Designing an antibody Fv against a DUF4258 domain-containing protein

The target is a DUF4258 domain-containing protein from Acidiferrobacter sp. SPIII_3.

Target sequence: MDCSEVKFSGHAVQRMFERDIPKAAIMAIINNGEIIQHYPSGVSVLILGFAGNRPLHVVVARLPEGGTCLVVTTYVPDPQIWSDDYRSRRTP

Starting Fv, with heavy (HC) and light (LC) chains each numbered sequentially: VH: EVQLVESGGGLVKPGGSLRLSCAASGYNFSDSELHWVRQAPGKGLEWIGYIFLLIDYKHYNEKFKTRFTISVDKAKNSAYLQMNSLRAEDTAVYYCTRRELGKLEFDYWGQGTLVTVSS VL: DIQMTQSPSSLSASVGDRVTITCRASEDIQNYLAWYQQKPGKVPKLLIYDAARLQTGVPSRFSGTGSGTDYTLTISSLQPEDVATYFCQQSKKAPETFGQGTKLEIK

Predicted starting complex, target first:
């Protein structure tokens, strides 16, 4: 994802602290991760990446001015919800 | 406990205007999406649009974009739907509903407020 | 726009019956589907999200299945309190759209 500036919401910072996700991991995923979902509004995407062996999902919005991205939230994908490759929601 | 309460519905003549309110409580209003949905009598639910409160981004169903406007007052934990140039087919119950960040479902709904557009 | 078609539009069943309600999308929605219950005079209530995930507090007699364009809500043993209108909703693509609803009654 091509962002000239990355900002973090207070919500995302709290989630990163609670889930032990370092900022450097989020920055690497924004730069090198795979966009696996576009949200219906068209301003947010879900990015899959990894910190070592740890899968991470990062929700990122593009601000209206372009170039600036906001990290909305992040989490470790739950294997009961997400496929083994973390790209799709499971069909139970 | 999450609550959403709509108000401001009533009877209005064709061509008139109304402003609906949605008062939110029991959660962090700014860390969510707030959506408006309506249900005409005997009909299904119809998505009107929403506001993404973290960035004040609005998106509307094209059907309503020229006549309806979403706004917020974050200090009051409230969203508004301004409806202009109302027509008989705008008669419906209007709901507000929320979506949590990163989710795709509407987990809490208000009770709705009835708008009747009639001469 | 993605069109959501529910069937049947209404049905009547006895307490204890297995009830199924279907929802078909006009294109693949990749499990971006939710089910809602609206009891008479009540607010809509989320039952199922992500096509098959049961919302907290929803009885286990409710379940969701399906993929692609075809999705089903099942009530394994109908209870009197399940009298309601049921709606599906896609969140794959804006404008987000709902099925027309299925009115469920007890005979």
């Amino acid at each position: 994802m091509d962002c000239s500036e990355v900002k973090f919401s207070g919500h995302a910072v709290q989630r990163m602290f609670e889930r032990d996700i370092p900022k450097a991991a989020i920055m690497a995923i924004i730069n090198n991760g795979e966009i696996i979902q576009h949200y219906p509004s068209g301003v947010s995407v879900l990015i899959l990446g990894f910190a070592g062996n740890r899968p991470l999902h990062v929700v990122v919005a593009r601000l209206p001015e372009g170039g600036t991205c906001l990290v909305v939230t992040t989490y470790v994908p739950d294997p009961q919800i997400w496929s083994d490759d973390y790209r799709s929601r499971r069909t139970p | 406990e999450v609550q959403l309460v709509e108000s401001g519905g009533g009877l209005v003549k064709p061509g008139g205007s109304l402003r609906l309110s949605c008062a939110a409580s029991g959660y962090n209003f700014s860390d969510s999406e707030l959506h408006w949905v309506r249900q005409a009598p005997g009909k299904g639910l119809e998505w009107i649009g929403y506001i993404f409160l973290l960035i004040d981004y609005k998106h509307y169903n094209e059907k309503f974009k020229t006549r309806f406007t979403i706004s917020v007052d974050k200090a009051k934990n409230s969203a508004y739907l301004q409806m202009n140039s109302l027509r008989a087919e705008d008669t419906a119950v209007y709901y507000c509903t929320r979506r949590e960040l990163g989710k795709l479902e509407f987990d809490y709904w208000g009770q709705g407020t009835l708008v009747t557009v009639s001469s | 726009d993605i069109q959501m078609t529910q069937s049947p539009s209404s049905l009547s069943a006895s307490v204890g019956d297995r009830v199924t309600i279907t929802c078909r999308a006009s294109e693949d929605i990749q499990n971006y589907l939710a089910w809602y219950q609206q009891k008479p005079g009540k607010v809509p209530k989320l039952l199922i999200y992500d096509a098959a995930r049961l919302q907290t507090g929803v009885p286990s007699r409710f379940s969701g299945t399906g993929s692609g364009t075809d999705y089903t809500l099942t009530i394994s043993s109908l209870q009197p309190e399940d009298v309601a209108t049921y709606f599906c909703q896609q969140s794959k693509k804006a404008p987000e759209t709902f099925g027309q609803g299925t009115k469920l009654e007890i005979k």

All structures and effects on binding described here are computed predictions, not measurements.

Trial 1. HC G102E/LC R53Y is predicted to diminish binding sharply. In the starting design, the backbone of HC Gly102 in CDR-H3 hydrogen bonds to target Tyr39, and LC Arg53 in CDR-L2 hydrogen bonds to the backbone of target Gln80. The variant cannot be placed reliably on the target. Glutamate may crowd a spot suited to glycine, but either mutation could be responsible. The starting Fv remains the working design.

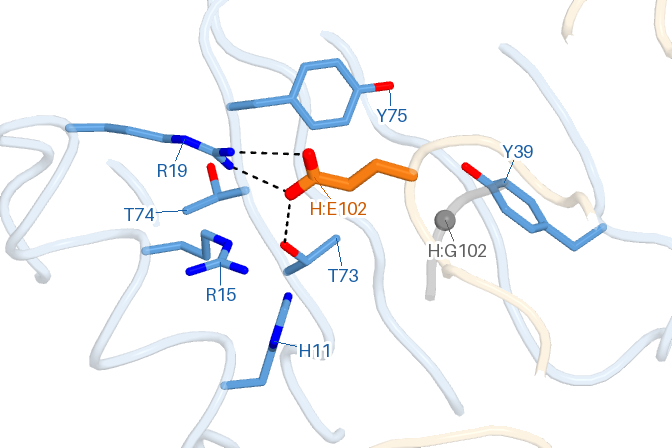
HC G102E near target His11, Tyr39 and Thr73, with the old side chain gray, the new one orange and target residues blue, as in all close-ups. In every panel, a dashed line is a polar contact in that particular model; the discussion ignores those that don't recur across predictions.

Trial 2. HC F52Q/LC D50E is expected to reduce affinity greatly and is dropped. HC Phe52 in CDR-H2 rests against target Val72, and LC Asp50 in CDR-L2 forms a salt bridge with target Arg89. The variant's binding mode is uncertain. Glutamine offers a polar amide to a hydrophobic partner, while glutamate keeps the charge but may extend it too far.

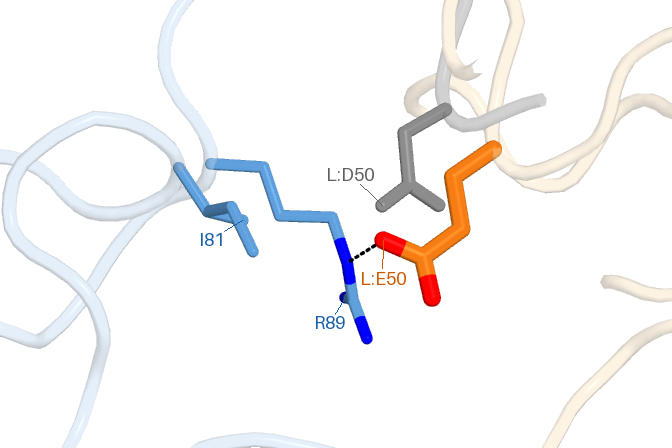
LC D50E with target Ile81 and Arg89.

Trial 3. With HC Y57G/LC E96K, predicted binding is severely reduced. HC Tyr57 in CDR-H2 covers target Val43, and LC Glu96 in CDR-L3 lies against target Pro40. The pair removes an aromatic ring and reverses a charge along the same target loop, and no dependable complex emerges to show which matters more. Neither mutation is kept.

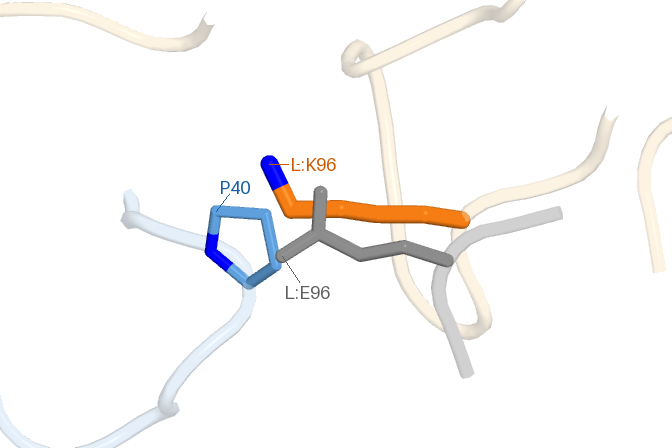
LC E96K beside target Pro40.

Trial 4. HC G102T/L104R is predicted to diminish binding substantially. HC Thr102 contacts target Tyr39 and Val59 but lacks glycine's backbone hydrogen bond. HC Arg104, also in CDR-H3, retains leucine's contacts with target Tyr39 and Pro40 and adds a hydrogen bond to the target His38 backbone. Meanwhile, HC Phe52 loses target Val72 and HC Leu101 loses target His11. The larger residues seem to gain local contacts at the expense of the surrounding fit, and both are discarded.

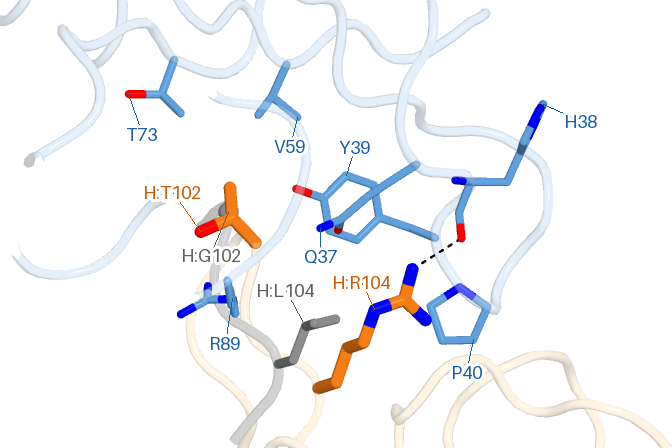
HC G102T/L104R among target His38, Tyr39, Pro40 and Val59.

Trial 5. For HC G102Y/LC R53M, predicted binding is greatly reduced, and the working design stands. Methionine cannot reproduce the side-chain hydrogen bond from LC Arg53 to target Gln80. Tyrosine puts a large ring where the HC Gly102 backbone meets target Tyr39. Crowding is plausible, although the variant's placement is too uncertain to show it.

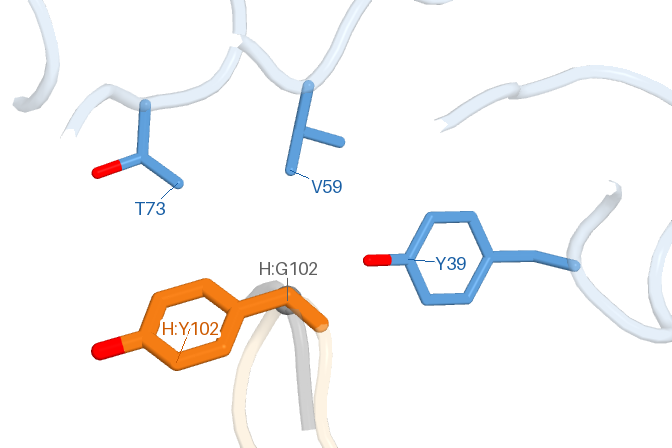
HC G102Y with target Tyr39, Val59 and Thr73.

Trial 6. HC D31I/G102L is expected to reduce affinity sharply and is set aside. HC Asp31 in CDR-H1 lies against target His11, and isoleucine removes a polar partner for that histidine. Leucine replaces the glycine bonded to target Tyr39. No reliable complex is obtained, but the recurring loss with mutations at HC 102 makes that position the stronger suspect.

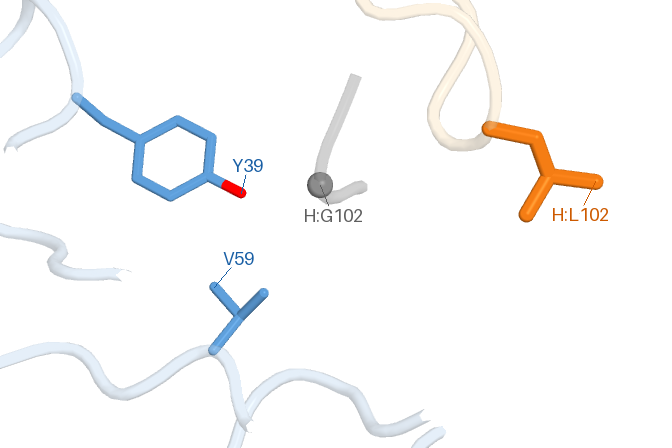
HC G102L, laid onto the earlier design's pose, near target Tyr39 and Val59.

Trial 7. HC S32A/LC N31Y is predicted to boost binding. Neither serine nor alanine at HC 32 in CDR-H1 contacts the target consistently. LC Asn31 in CDR-L1 only grazes target Arg89, Arg90 and Thr91, whereas tyrosine settles against Arg89 and Thr91. Its broad ring probably covers this loop better, though an indirect contribution from the alanine cannot be excluded. HC Leu54 loses contact with target Val72, yet the variant becomes the working design.

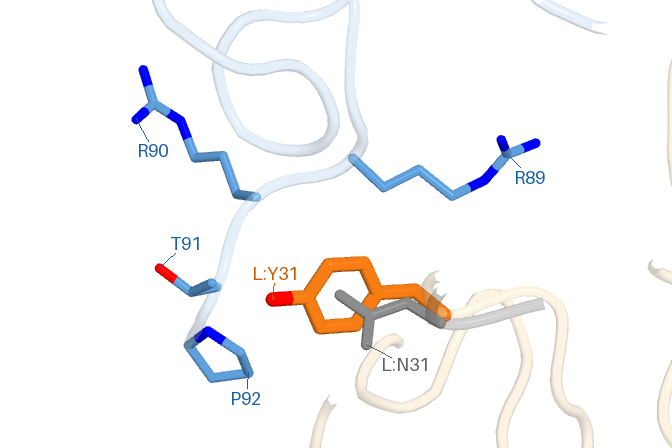
LC N31Y alongside target Arg89, Arg90, Thr91 and Pro92.

Trial 8. With HC G102N/LC A94N, predicted binding is much reduced. HC Gly102 bonds to target Tyr39, and LC Ala94 in CDR-L3 sits against neighboring target Pro40. Both small residues give way to a larger, polar amide, and the variant has no trustworthy binding mode. Space around this target loop may be tight. The trial 7 design is retained.

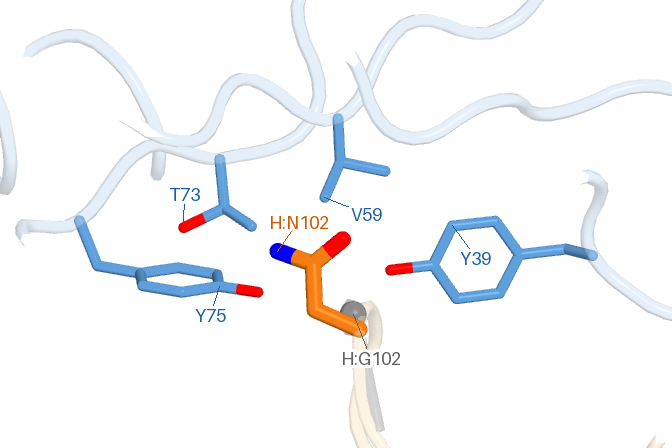
HC G102N, laid onto the earlier design's pose, with target Tyr39, Val59, Thr73 and Tyr75.

Trial 9. HC F52G/LC S91I is predicted to diminish binding severely and is not adopted. In the working design, HC Phe52 spans target Val43 and Val72, while LC Ser91 in CDR-L3 just brushes target Pro40. Glycine would leave the valines uncovered, and branched isoleucine may not fit the serine's space. With no reliable complex, both explanations remain inferences.

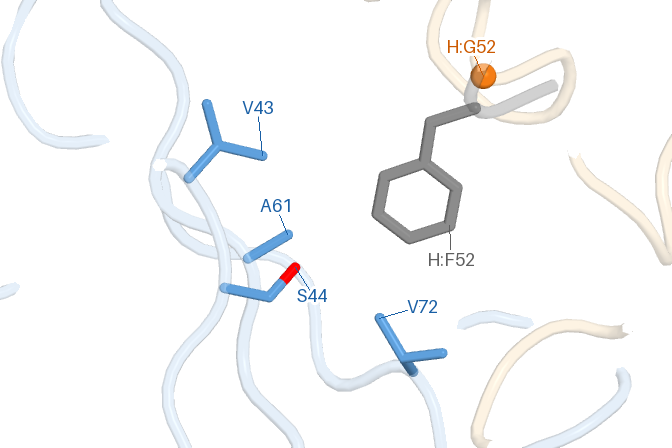
HC F52G with target Val43, Ser44, Ala61 and Val72.

Trial 10. HC Y50D/L54P is expected to reduce affinity greatly, so the working design stays. Both positions are in CDR-H2: HC Tyr50 contacts and hydrogen bonds to target Ser41, and HC Leu54 lies against target Ser9 and Leu70. The variant cannot be positioned with confidence. Aspartate lacks tyrosine's reach, and proline both offers less hydrophobic surface and may distort the loop.

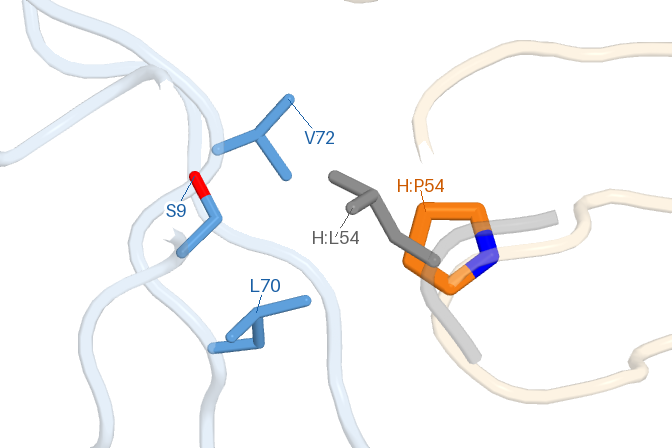
HC L54P near target Ser9, Leu70 and Val72.

Trial 11. For LC Y31R/A94L, predicted binding is strongly reduced. LC Arg31 hydrogen bonds to target Thr91 but gives up tyrosine's close fit against Thr91 and Arg89, perhaps because like charges repel. LC Leu94 keeps alanine's contact with target Pro40 and also reaches Ser41. HC Tyr50 loses its hydrogen bond to that serine, and LC Tyr32 loses contact with target Arg89. The new contacts apparently do not compensate, and the pair is dropped.

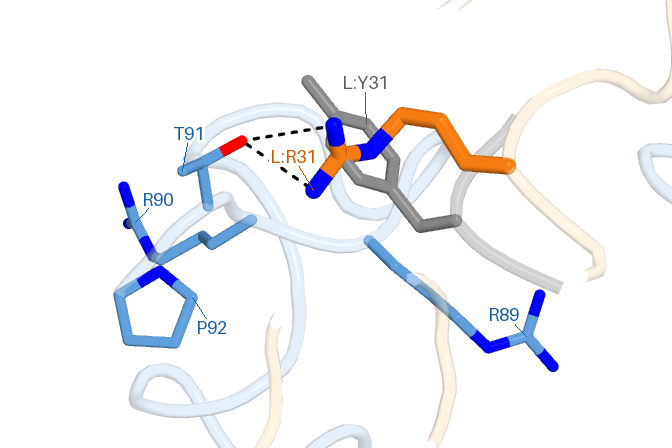
LC Y31R beside target Arg89, Arg90, Thr91 and Pro92.

Trial 12. LC Y31L/R53F is expected to enhance affinity. LC Leu31 keeps the contact with target Arg89, though not with Thr91. LC Arg53 by now only skims target Gln80 and Ile81, whereas phenylalanine lies firmly against both. A hydrophobic ring plausibly suits the isoleucine better than a charged group does, although the two mutations are not tested separately. Both enter the working design.

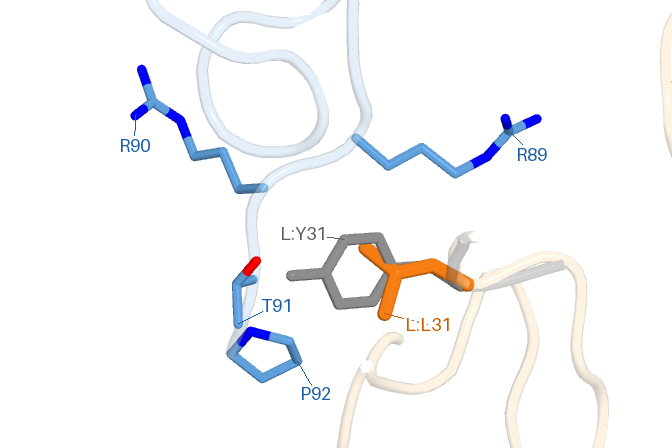
LC Y31L next to target Arg89, Arg90, Thr91 and Pro92.

Trial 13. HC L104Y/LC L31D is predicted to diminish binding considerably. HC Tyr104 gains a hydrogen bond to target Gln37 and stays against Tyr39, but loses leucine's contact with target Pro40. LC Asp31 has no lasting contact, where leucine rested on target Arg89. An acid near an arginine does not guarantee a salt bridge, and nonpolar surface may matter more here. The trial 12 design is kept.

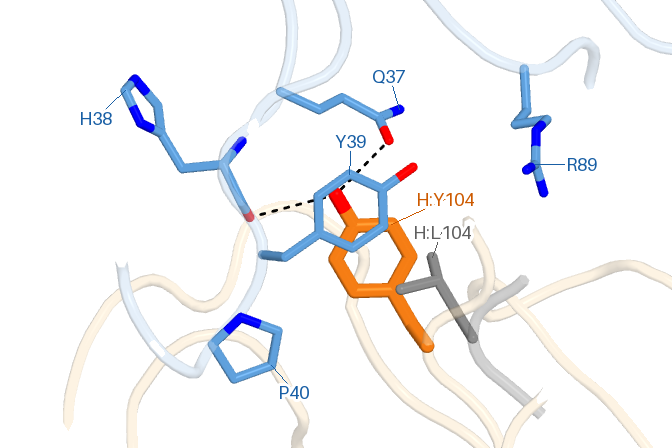
HC L104Y with target Gln37, His38, Tyr39 and Pro40.

Trial 14. With LC Q30D/Y32D, predicted binding is improved. In CDR-L1, LC Gln30 has no consistent contact, but LC Asp30 hydrogen bonds through its backbone to target Arg89. LC Asp32 trades tyrosine's contacts with target Gln37 and Arg89, including a hydrogen bond to Gln37, for a salt bridge to Arg89. Between them, LC Leu31 gains a backbone hydrogen bond to target Arg89 and contact with Thr91, while LC Phe53 loses target Gln80. Matching the arginine's charge and hydrogen bonding probably outweighs the losses. This becomes the working design.

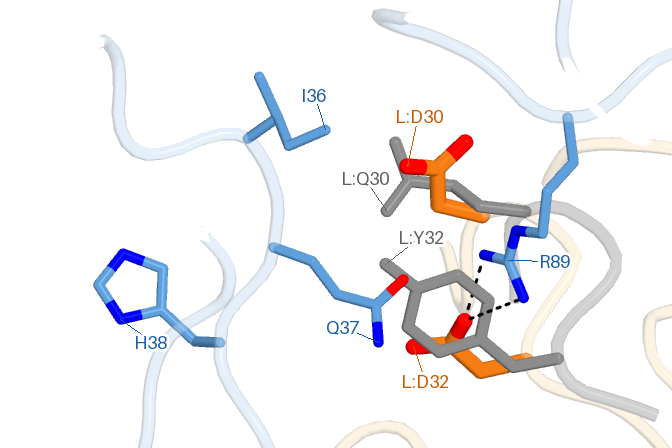
LC Q30D/Y32D with target Gln37, His38 and Arg89.

Trial 15. HC G102D/LC D30E is expected to reduce affinity markedly and is discarded. HC Asp102 touches target Thr73 but forfeits glycine's backbone hydrogen bond to target Tyr39. LC Glu30 only grazes target Arg89, and the backbone bonds from both LC 30 and LC Leu31 to that arginine disappear. HC Leu54 also loses its regained contact with target Val72. Either mutation may shift the fit, even though the light-chain one preserves charge.

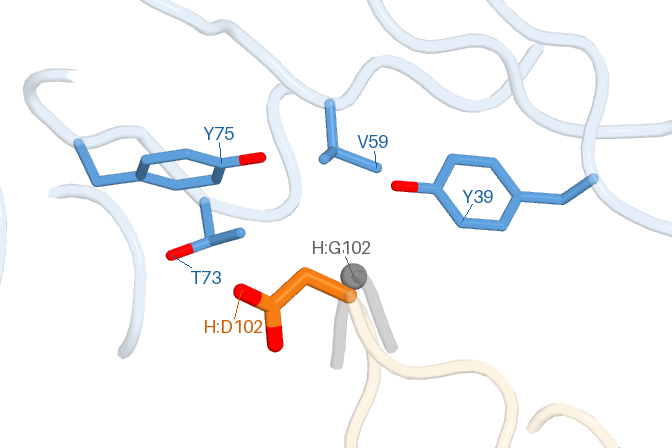
HC G102D near target Tyr39, Val59, Thr73 and Tyr75.

Trial 16. HC L101Y/LC L31E is predicted to diminish binding greatly and is not kept. HC Leu101 in CDR-H3 touches target His11 and Val72, but tyrosine retains only Val72. LC Glu31 holds none of leucine's contacts with target Arg89 and Thr91. Backbone hydrogen bonds from LC Asp30 to target Arg89 and from LC Ala94 to target Pro40 also vanish. Together with trials 11 and 13, this suggests that LC 31 tolerates charge poorly, though each of those variants carries a second mutation.

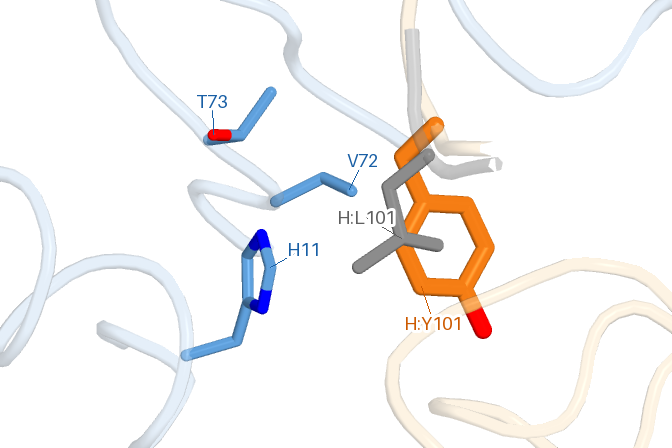
HC L101Y with target His11, Val72 and Thr73.

The best design overall comes from trial 14 and carries HC S32A and LC Q30D/N31L/Y32D/R53F. Its interface is modelled with confidence, and its predicted binding is far better than that of the starting Fv.

Final sequence: VH: EVQLVESGGGLVKPGGSLRLSCAASGYNFSDAELHWVRQAPGKGLEWIGYIFLLIDYKHYNEKFKTRFTISVDKAKNSAYLQMNSLRAEDTAVYYCTRRELGKLEFDYWGQGTLVTVSS VL: DIQMTQSPSSLSASVGDRVTITCRASEDIDLDLAWYQQKPGKVPKLLIYDAAFLQTGVPSRFSGTGSGTDYTLTISSLQPEDVATYFCQQSKKAPETFGQGTKLEIK

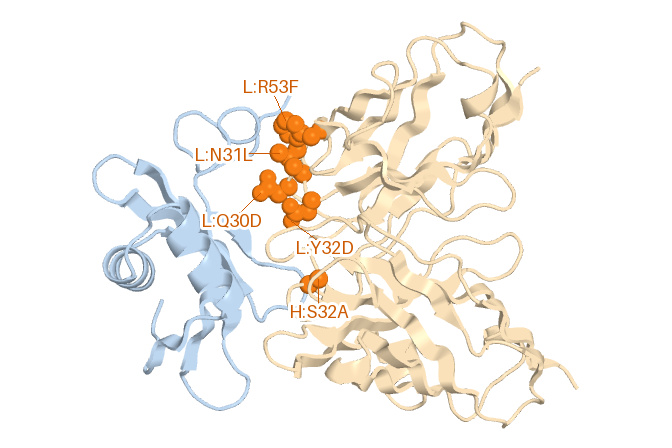
The whole final complex, with the target pale blue, the binder pale orange and side chains that differ from the start as orange spheres.

The predictions favor a light chain that surrounds target Arg89, with aspartates at LC 32 and 50 for salt bridges and backbone hydrogen bonds from LC Asp30 and Leu31. They prefer a sizeable uncharged residue at LC 31, leucine or tyrosine, and accommodate phenylalanine at LC 53 against target Ile81.

On the heavy chain, they favor keeping the hydrophobic and aromatic residues Phe52, Leu54, Ile55, Tyr57 and Leu101 over the patch formed by target Val43, Leu63, Leu70 and Val72. Polar partners remain at HC Asp31 for target His11 and HC Tyr50 for target Ser41. Around target Tyr39 and Pro40, the preferred arrangement is glycine at HC 102, leucine at HC 104, alanine at LC 94 and glutamate at LC 96.

Because mutations come in pairs, individual effects are inferred. The clearest warning is against any side chain at HC 102, where every replacement tried accompanies a large predicted loss. The predictions also disfavor charge at LC 31, removing the CDR-H2 aromatic rings, enlarging LC Ala94, and lengthening LC Asp30 or Asp50 to glutamate.